# Mutational analysis of an antibody Fv designed against an HTH luxR-type protein

The target was an HTH luxR-type domain-containing protein from Actinomycetes.

Target sequence: MTVLDIRIHEGPDPRLSAREIEVLTTWLVSDSKSEASRALYLSMGTVNTHLSRIRAKYSAVGRTAPTKAALLARALQDGFIDIDDL

Starting Fv, numbered sequentially along each chain: VH: EVQLVQSGAEVKKPGESLKISCKGSGYNVNFKNIGWVRQMPGKGLEWMGDIDPLDGDTTYSEKFKVQVTISADKSISTAYLQWSSLKASDTAMYYCARFKKFPALGYYSPISYWGQGTLVTVSS VL: DIVMTQTPLSLSVTPGQPASISCRSSQSLVASGGKNLLHWYLQKPGQSPQLLIYKASNRASGVPDRFSGSGSGTDFTLKISRVEAEDVGVYYCSQSLQSPITFGQGTKVEIK

Predicted structure:
């Protein structure tokens, strides 16, 4: 583990719940929100509500993630997924 | 860097209990599943089960679900494999492993990180 | 359970020569998005297994380019273009498409 890696990983914690992490990671590895919605047994609207809350939690700690690519970067930084998972 | 460090080798008698541990280090170890893999002497690899330390969600192989208990303590980034009563047939190398389970999608990531192994010897 | 079958189970290779290991699954390992959830591990003598190839063809970090994986669906191959002394050990294929995770029987690679 390098000093740079430690600093990246030690950013403010958005405090995502276990359910939020599941929704986020399922969506990030899915081809579409529709696929994630079916897999999670959630409506599309409910998935969007979870993602909106997740983005708000990141924004609240100064780690804004407005796009899917930005959320992917945050999930990698925080260790919710690894490159090998994608 | 993620590391998985297992407790040391054990020599036990049949009927004794045992709890072996797997401690993760590096950030994010609690956000991934920790699994246990058995390797009997001279044999291949067998997945036993896994746990998500974050919520305690546990999956067992049918072969092992009544033989062992898998648990975790996320406050110290540690997973456990436990027997209430060891048998001679439990003699094996036991590896912990780190991977991601996607419960909604029904599949797993590859196992990127393995512990060093804990040799358990059970003999009269 | 998905049965993973490796051939050969043992391989004795002259240093510098190629090696090829086959893995066949009892059902397709293709997940949504076209991913083949088939992985290769190497267990060197006295060591833990280590990830070599993931999702059929991707080399894990630090794995030399003499290792390559190919195949899809039910038929997969691991190739070593030039076997070196450090490549000795037991090679396992494994599927992660569904629980339980299952492994092939292993292929022991030795230097002749």
């Amino acid at each position: 583990m390098t000093v740079l890696d430690i600093r990246i990983h030690e950013g403010p914690d958005p405090r995502l719940s276990a359910r939020e992490i599941e929704v986020l990671t399922t969506w990030l590895v899915s081809d579409s929100k529709s696929e994630a919605s079916r897999a999670l047994y959630l409506s599309m609207g409910t998935v969007n509500t979870h993602l909106s809350r997740i983005r708000a939690k990141y924004s609240a700690v100064g780690r804004t993630a407005p796009t899917k690519a930005a959320l992917l970067a945050r999930a990698l930084q925080d260790g919710f997924i690894d490159i090998d998972d994608l | 860097e993620v590391q998985l460090v297992q407790s040391g080798a054990e020599v036990k008698k049949p009927g004794e209990s045992l709890k072996i541990s797997c401690k993760g280090s590096g950030y994010n170890v609690n956000f991934k599943n920790i699994g246990w893999v058995r390797q009997m002497p001279g044999k291949g690899l067998e997945w036993m089960g896994d746990i998500d330390p974050l919520d305690g969600d546990t999956t067992y192989s049918e072969k092992f679900k009544v033989q062992v208990t898998i648990s975790a303590d996320k406050s110290i980034s540690t997973a456990y494999l436990q027997w209430s009563s060891l048998k001679a047939s439990d003699t094996a190398m036991y590896y912990c492993a780190r991977f991601k389970k996607f419960p909604a999608l029904g599949y797993y990531s590859p196992i990127s990180y393995w512990g060093q192994g804990t040799l358990v010897t059970v003999s009269s | 359970d998905i049965v993973m079958t490796q051939t050969p189970l043992s391989l004795s290779v002259t240093p510098g020569q190629p090696a090829s290991i086959s893995c066949r699954s009892s059902q397709s390992l293709v997940a949504s998005g076209g991913k083949n959830l088939l992985h290769w591990y190497l267990q060197k003598p006295g060591q833990s297994p280590q990830l070599l190839i993931y999702k059929a063809s991707n080399r894990a970090s630090g794995v030399p380019d003499r290792f390559s994986g190919s195949g899809s669906g039910t038929d997969f191959t691991l190739k070593i273009s030039r076997v070196e002394a450090e490549d000795v050990g037991v090679y396992y294929c494994s599927q992660s498409l569904q629980s339980p995770i299952t492994f092939g029987q292993g292929t022991k690679v030795e230097i002749k």

All structures and effects on binding were computed, and none was measured.

## The heavy-chain loops and their light-chain neighbors

Step 1 put tyrosine in place of Lys32 (CDR-H1), glycine in place of Leu54 (CDR-H2) and proline in place of Ala104 (CDR-H3), and these heavy-chain mutations were together predicted to be neutral. Tyr32 exchanged salt bridges with target Asp82 and Asp85 for hydrogen bonds to Asp82 and the Gly79 backbone. Gly54 lost contact with target Ala18, while Pro104 reached target Glu22. The pose shifted, and gains may have offset losses. The starting design remained the template, the basis for further mutations.

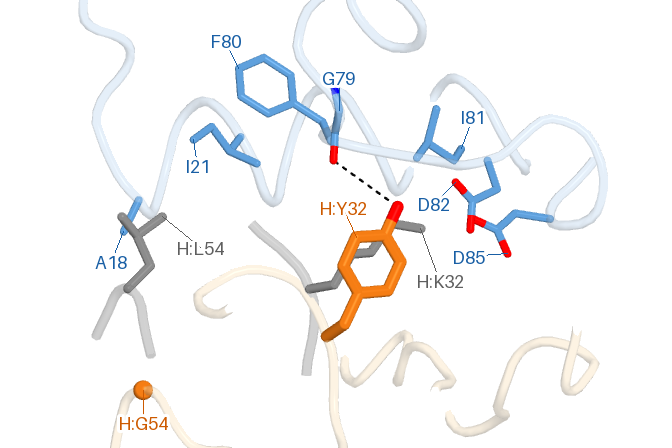
Tyrosine in place of heavy-chain Lys32 and glycine in place of Leu54, near target Ala18, Gly79 and Asp82, with old side chains gray, new ones orange and target residues blue. In every panel, a dashed line is a polar contact in that particular model; the discussion ignores those that don't recur across predictions.

Step 2 combined aspartate in place of heavy-chain Asn28, arginine in place of heavy-chain Ser109 and isoleucine in place of light-chain Gly33, and was strongly disfavored by the calculation. Asn28 had rested against target Gly79, and Ser109 had hydrogen-bonded to target Asp85. Arginine may have been too bulky despite its complementary charge, but the variant could not be placed reliably.

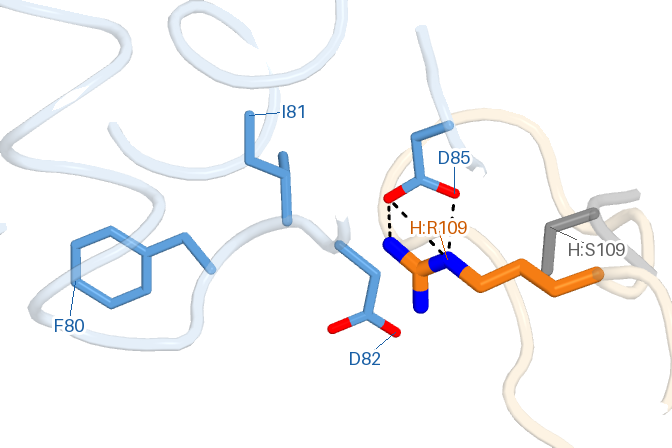
Arginine in place of heavy-chain Ser109, with target Asp82 and Asp85.

In step 3, a heavy-chain variant with phenylalanine in place of Lys32, leucine in place of Pro53 and asparagine in place of Lys100 was expected to be a much weaker binder. Lys32 had paired with two target aspartates, and Lys100 had lain against target Thr25. Losing two positive charges beside an acidic surface was a possible cause, although the new binding geometry was uncertain.

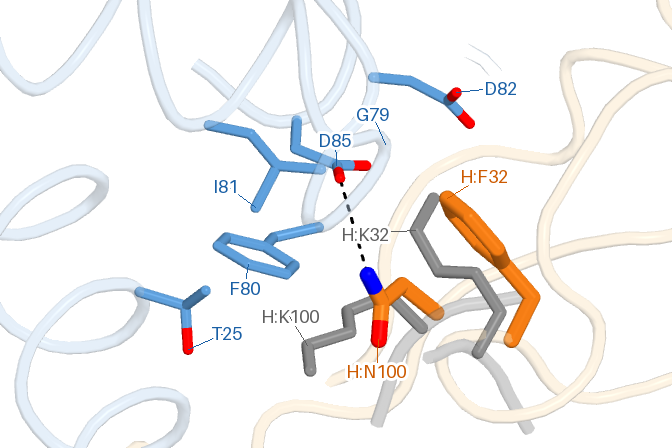
Phenylalanine in place of heavy-chain Lys32 and asparagine in place of Lys100, with target Thr25, Asp82 and Asp85.

Step 4 introduced arginine in place of heavy-chain Phe99, proline in place of heavy-chain Ala104 and asparagine in place of light-chain Gly33, a set predicted to be highly deleterious. Phe99 had made no stable target contact, so its replacement may have disturbed CDR-H3 itself. No dependable complex emerged to test that idea.

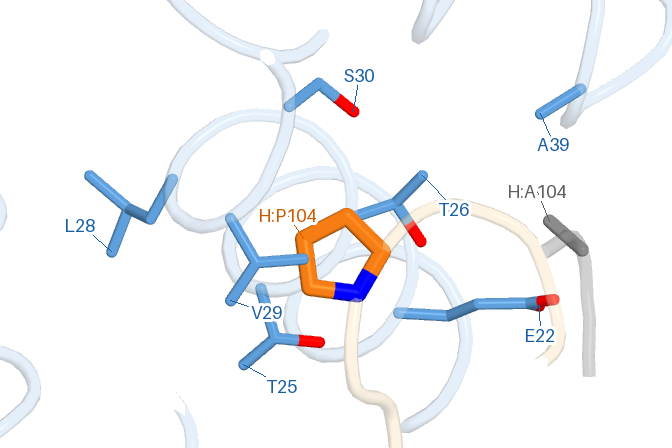
Proline in place of heavy-chain Ala104, superimposed on the template's pose, with target Glu22, Thr26 and Ala39.

Step 5 put phenylalanine in place of heavy-chain Lys32, isoleucine in place of light-chain Leu37 (CDR-L1) and arginine in place of light-chain Tyr54 (framework), and was favored by the calculation. Tyr54 had simply rested on target Asp84. Arginine kept that contact, adding a salt bridge to it and a hydrogen bond to the target Leu86 backbone. Phe32 gave up the lysine's salt bridges and lay against target Ile81 and Asp82, while Ile37 made no lasting contact. Elsewhere, heavy-chain Lys100 gained a hydrogen bond to the target Phe80 backbone and light-chain Lys35 paired with target Asp31, though some other contacts lapsed. This variant became the template.

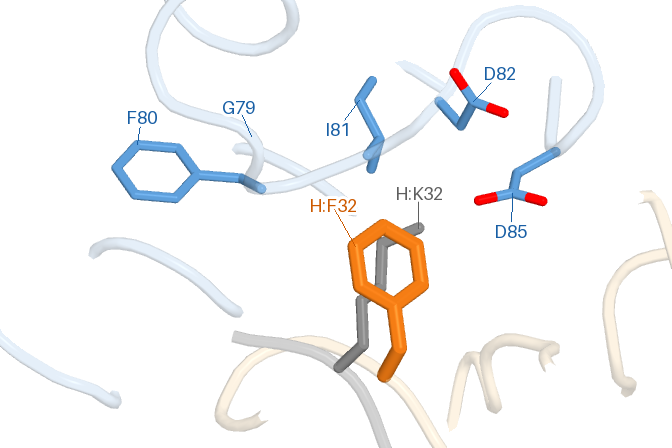
Phenylalanine in place of heavy-chain Lys32, with target Ile81, Asp82 and Asp85.

## CDR-H3 and the flanking loops

Aspartate in place of heavy-chain Ala104, the only mutation in step 6, was predicted to be deleterious. It retained the alanine's contacts with target Ala39 and Leu40 but brought a carboxylate close to target Glu22. Repulsion between the like charges was the probable cost.

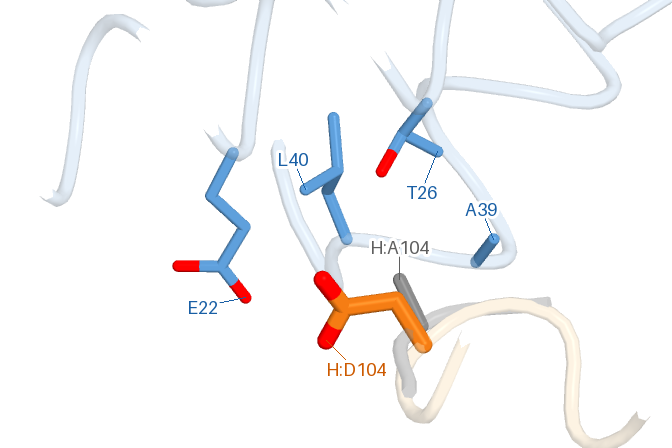
Aspartate in place of heavy-chain Ala104, with target Glu22, Ala39 and Leu40.

Step 7 repeated aspartate in place of heavy-chain Ala104, adding glutamine in place of heavy-chain Lys100 and asparagine in place of light-chain Lys35; the calculation strongly disfavored it. In the template, Lys100 had engaged target Phe80 and Ile81, and Lys35 had formed salt bridges with target Asp31 and Glu35. The variant had no trustworthy pose, but every mutation made the Fv more negative, which probably suited this acidic site poorly.

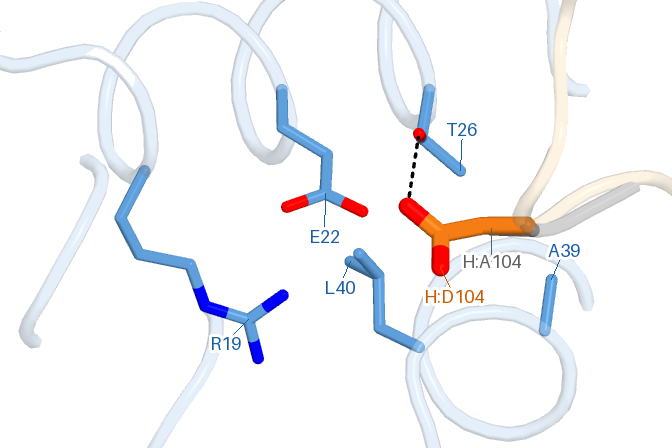
Aspartate in place of heavy-chain Ala104, with target Arg19, Glu22 and Leu40.

With leucine in place of heavy-chain Phe31, alanine in place of heavy-chain Ser112 and arginine in place of light-chain Ser61 (CDR-L2), the step 8 variant was expected to be a weaker binder. Arg61 formed salt bridges with target Asp82 and Asp84, and Ala112 touched the latter. However, Leu31 reached only target Phe80, whereas the aromatic ring had also covered Ile21. Heavy-chain Lys100 lost its backbone hydrogen bond, and light-chain Lys35 its pairing with target Glu35. These losses apparently outweighed the new salt bridges.

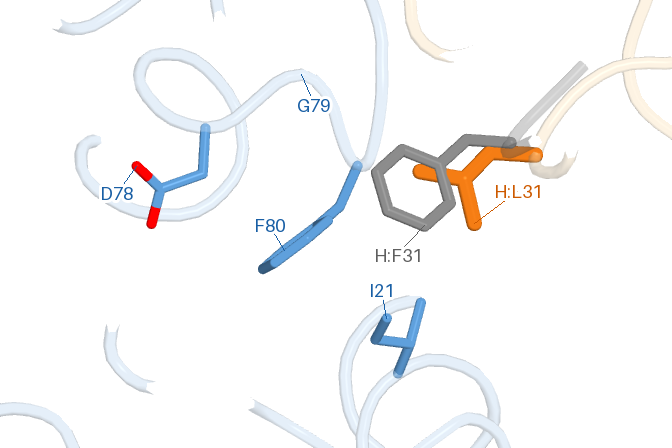
Leucine in place of heavy-chain Phe31, with target Ile21 and Phe80.

Step 9 put tyrosine in place of heavy-chain Phe102, phenylalanine in place of heavy-chain Ala104 and asparagine in place of light-chain Gly33, and was predicted to be strongly deleterious. Existing packing survived, Tyr102 and Asn33 added hydrogen bonds to target Asp85 and Glu35, respectively, and Phe104 reached target Glu22. The contacts did not explain the result, although crowding by the new ring at position 104 was possible.

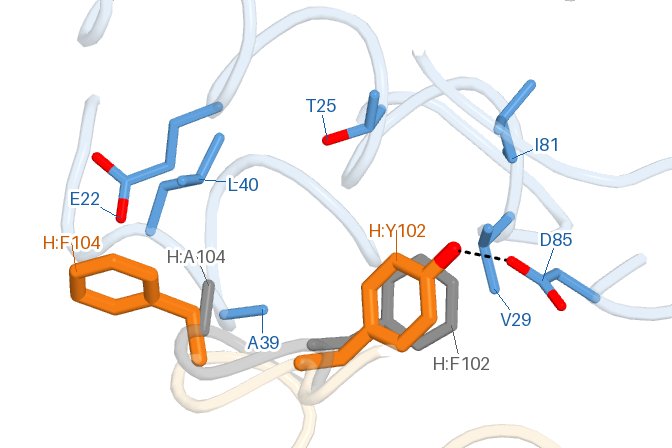
Phenylalanine in place of heavy-chain Ala104 and tyrosine in place of Phe102, with target Glu22, Val29, Leu40 and Asp85.

## Around the target's C-terminal segment

Step 10 restored tyrosine in place of light-chain Arg54 and was disfavored by the calculation. Packing against target Asp84 persisted, but the salt bridge and the hydrogen bond to the target Leu86 backbone disappeared. This single reversal isolated the arginine's contribution and suggested that it supplied at least part of the gain in step 5.

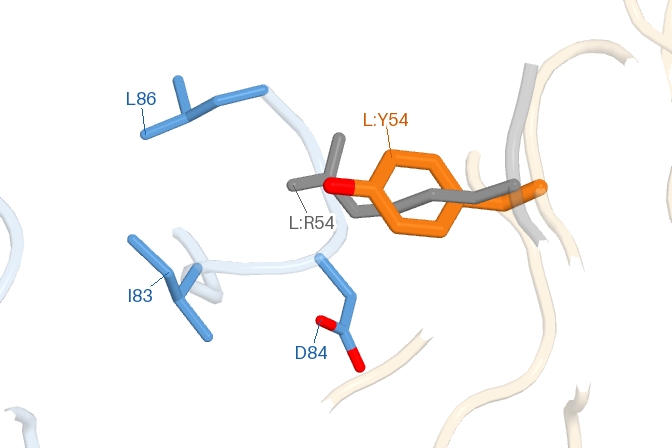
Tyrosine in place of light-chain Arg54, with target Asp84 and Leu86.

Step 11 combined the same reversal with arginine in place of heavy-chain Phe32 and tyrosine in place of light-chain Ser32, again giving an expected weaker binder than the template. Arg32 paired with target Asp82 and hydrogen-bonded to the backbone from Gly79 to Ile81, while the light-chain Tyr32 engaged target Arg38. These additions seemingly failed to compensate for losing Arg54 and the hydrogen bond from heavy-chain Lys100.

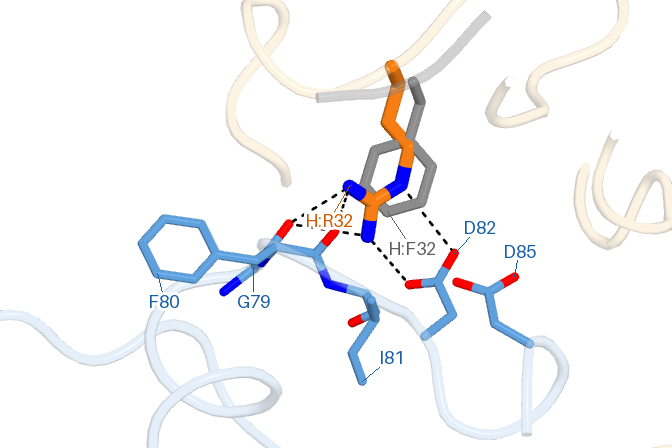
Arginine in place of heavy-chain Phe32, with target Gly79, Phe80, Ile81 and Asp82.

In step 12, histidine in place of heavy-chain Phe32, tyrosine in place of heavy-chain Ala104 and lysine in place of light-chain Ser61 were jointly predicted to be deleterious. His32 traded packing against target Ile81 and Asp82 for a hydrogen bond to the Gly79 backbone. Tyr104 reached target Glu22, Lys61 found no stable partner, and heavy-chain Lys100 again lost its hydrogen bond. Either the lost contacts or bulk at position 104 could have been responsible.

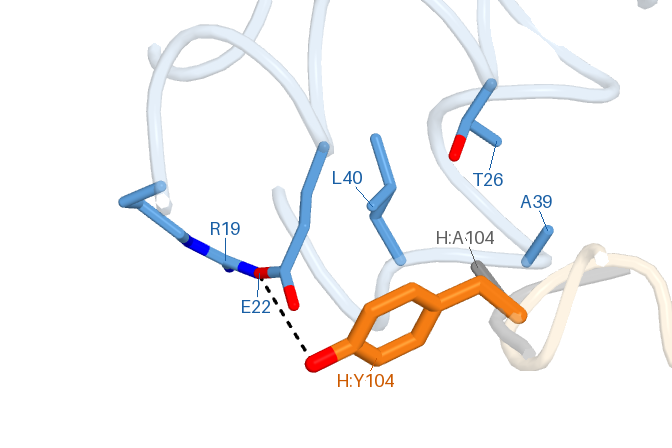
Tyrosine in place of heavy-chain Ala104, with target Glu22, Ala39 and Leu40.

## The tip and base of CDR-H3

Step 13 tested proline in place of heavy-chain Ala104 alone, and it was predicted to be beneficial. Proline kept the contacts with target Ala39 and Leu40 and added Glu22. Aspartate and the aromatic residues had also reached Glu22, so the advantage probably lay in a compact, uncharged ring that could stiffen the loop. Accompanying mutations or the earlier template may have masked it in steps 1 and 4. Pro104 was carried forward in the template.

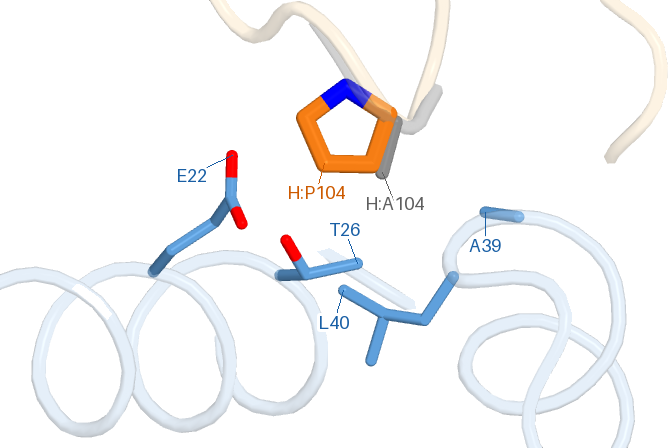
Proline in place of heavy-chain Ala104, with target Glu22, Ala39 and Leu40.

Step 14 tested histidine in place of heavy-chain Leu105, which was strongly disfavored by the calculation. Leucine had nestled among target Thr26, Val29 and Ala39. Histidine left that patch to touch and hydrogen-bond to target Tyr41, suggesting that a polar ring was a poor substitute for aliphatic packing.

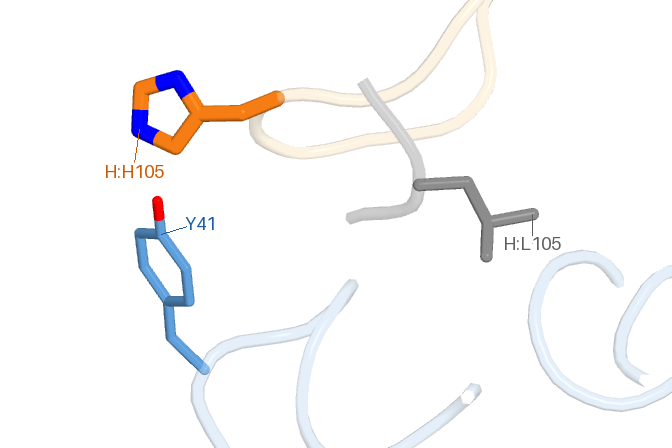
Histidine in place of heavy-chain Leu105 beside target Tyr41, with the template superimposed on the new pose.

In step 15, a heavy-chain variant with valine in place of Tyr27, isoleucine in place of Asn28 and tryptophan in place of Ser109 was expected to be a far weaker binder. Of the replaced residues, only Ser109 had consistently touched the target, at Asp85. The modelled complex was unreliable, as in step 2, hinting that position 109 had little room for a large side chain.

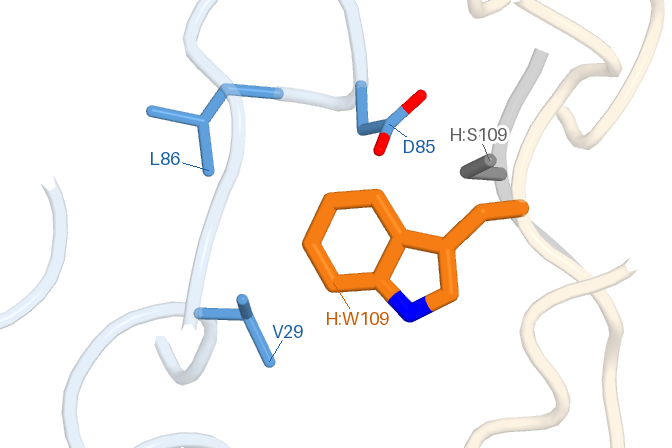
Tryptophan in place of heavy-chain Ser109, with target Val29, Asp85 and Leu86.

Step 16 introduced the heavy-chain mutations lysine in place of Leu54, glycine in place of Ser109 and valine in place of Ile111, and the calculation favored them. Positions 54 and 111 had no stable target contact before or after, and Gly109 only grazed target Asp85. Nearby, heavy-chain Phe102 gained contact with target Ile81, and heavy-chain Pro110 with target Asp84. Smaller residues may have let the loop settle, and lysine may have improved charge complementarity, but their effects were not separated. All three were retained.

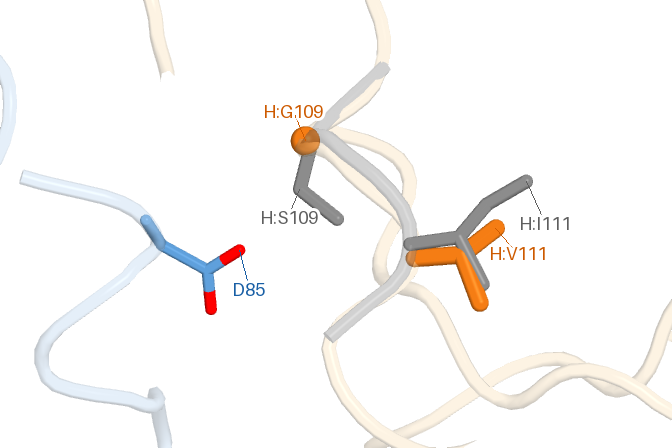
Glycine in place of heavy-chain Ser109 and valine in place of Ile111, with target Asp85.

## The interface as a whole

The best design combined steps 5, 13 and 16. Its interface was confidently modelled, and it was expected to be a much stronger binder than the starting Fv.

Final sequence: VH: EVQLVQSGAEVKKPGESLKISCKGSGYNVNFFNIGWVRQMPGKGLEWMGDIDPKDGDTTYSEKFKVQVTISADKSISTAYLQWSSLKASDTAMYYCARFKKFPPLGYYGPVSYWGQGTLVTVSS VL: DIVMTQTPLSLSVTPGQPASISCRSSQSLVASGGKNILHWYLQKPGQSPQLLIRKASNRASGVPDRFSGSGSGTDFTLKISRVEAEDVGVYYCSQSLQSPITFGQGTKVEIK

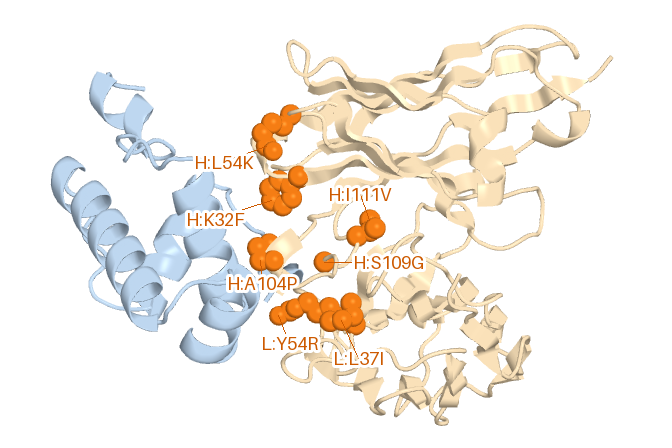
The final complex, with the target pale blue, the Fv pale orange and side chains that differ from the start as orange spheres.

Overall, the predictions favored a nonpolar heavy-chain contact surface bordered by well-placed positive charges. Heavy-chain Phe31, Phe32 and Phe102 together covered target Ile21, Val29, Phe80 and Ile81. At the CDR-H3 tip, single mutations supported compact proline at 104 and aliphatic leucine at 105. Light-chain Arg54, facing target Asp84, was the best-supported charge. It was joined by heavy-chain Arg98 at target Asp82, light-chain Lys35 at target Asp31, and heavy-chain Lys100 and light-chain Lys55 on the target backbone.

The predictions disfavored an acid at heavy-chain 104, histidine at heavy-chain 105 and tyrosine at light-chain 54. Less directly, combined mutations argued against bulky residues at heavy-chain 104 or 109, a smaller residue at heavy-chain 31, and removing heavy-chain Lys100 or light-chain Lys35. Extra hydrogen bonds or salt bridges did not reliably improve predicted binding, especially when established contacts were lost.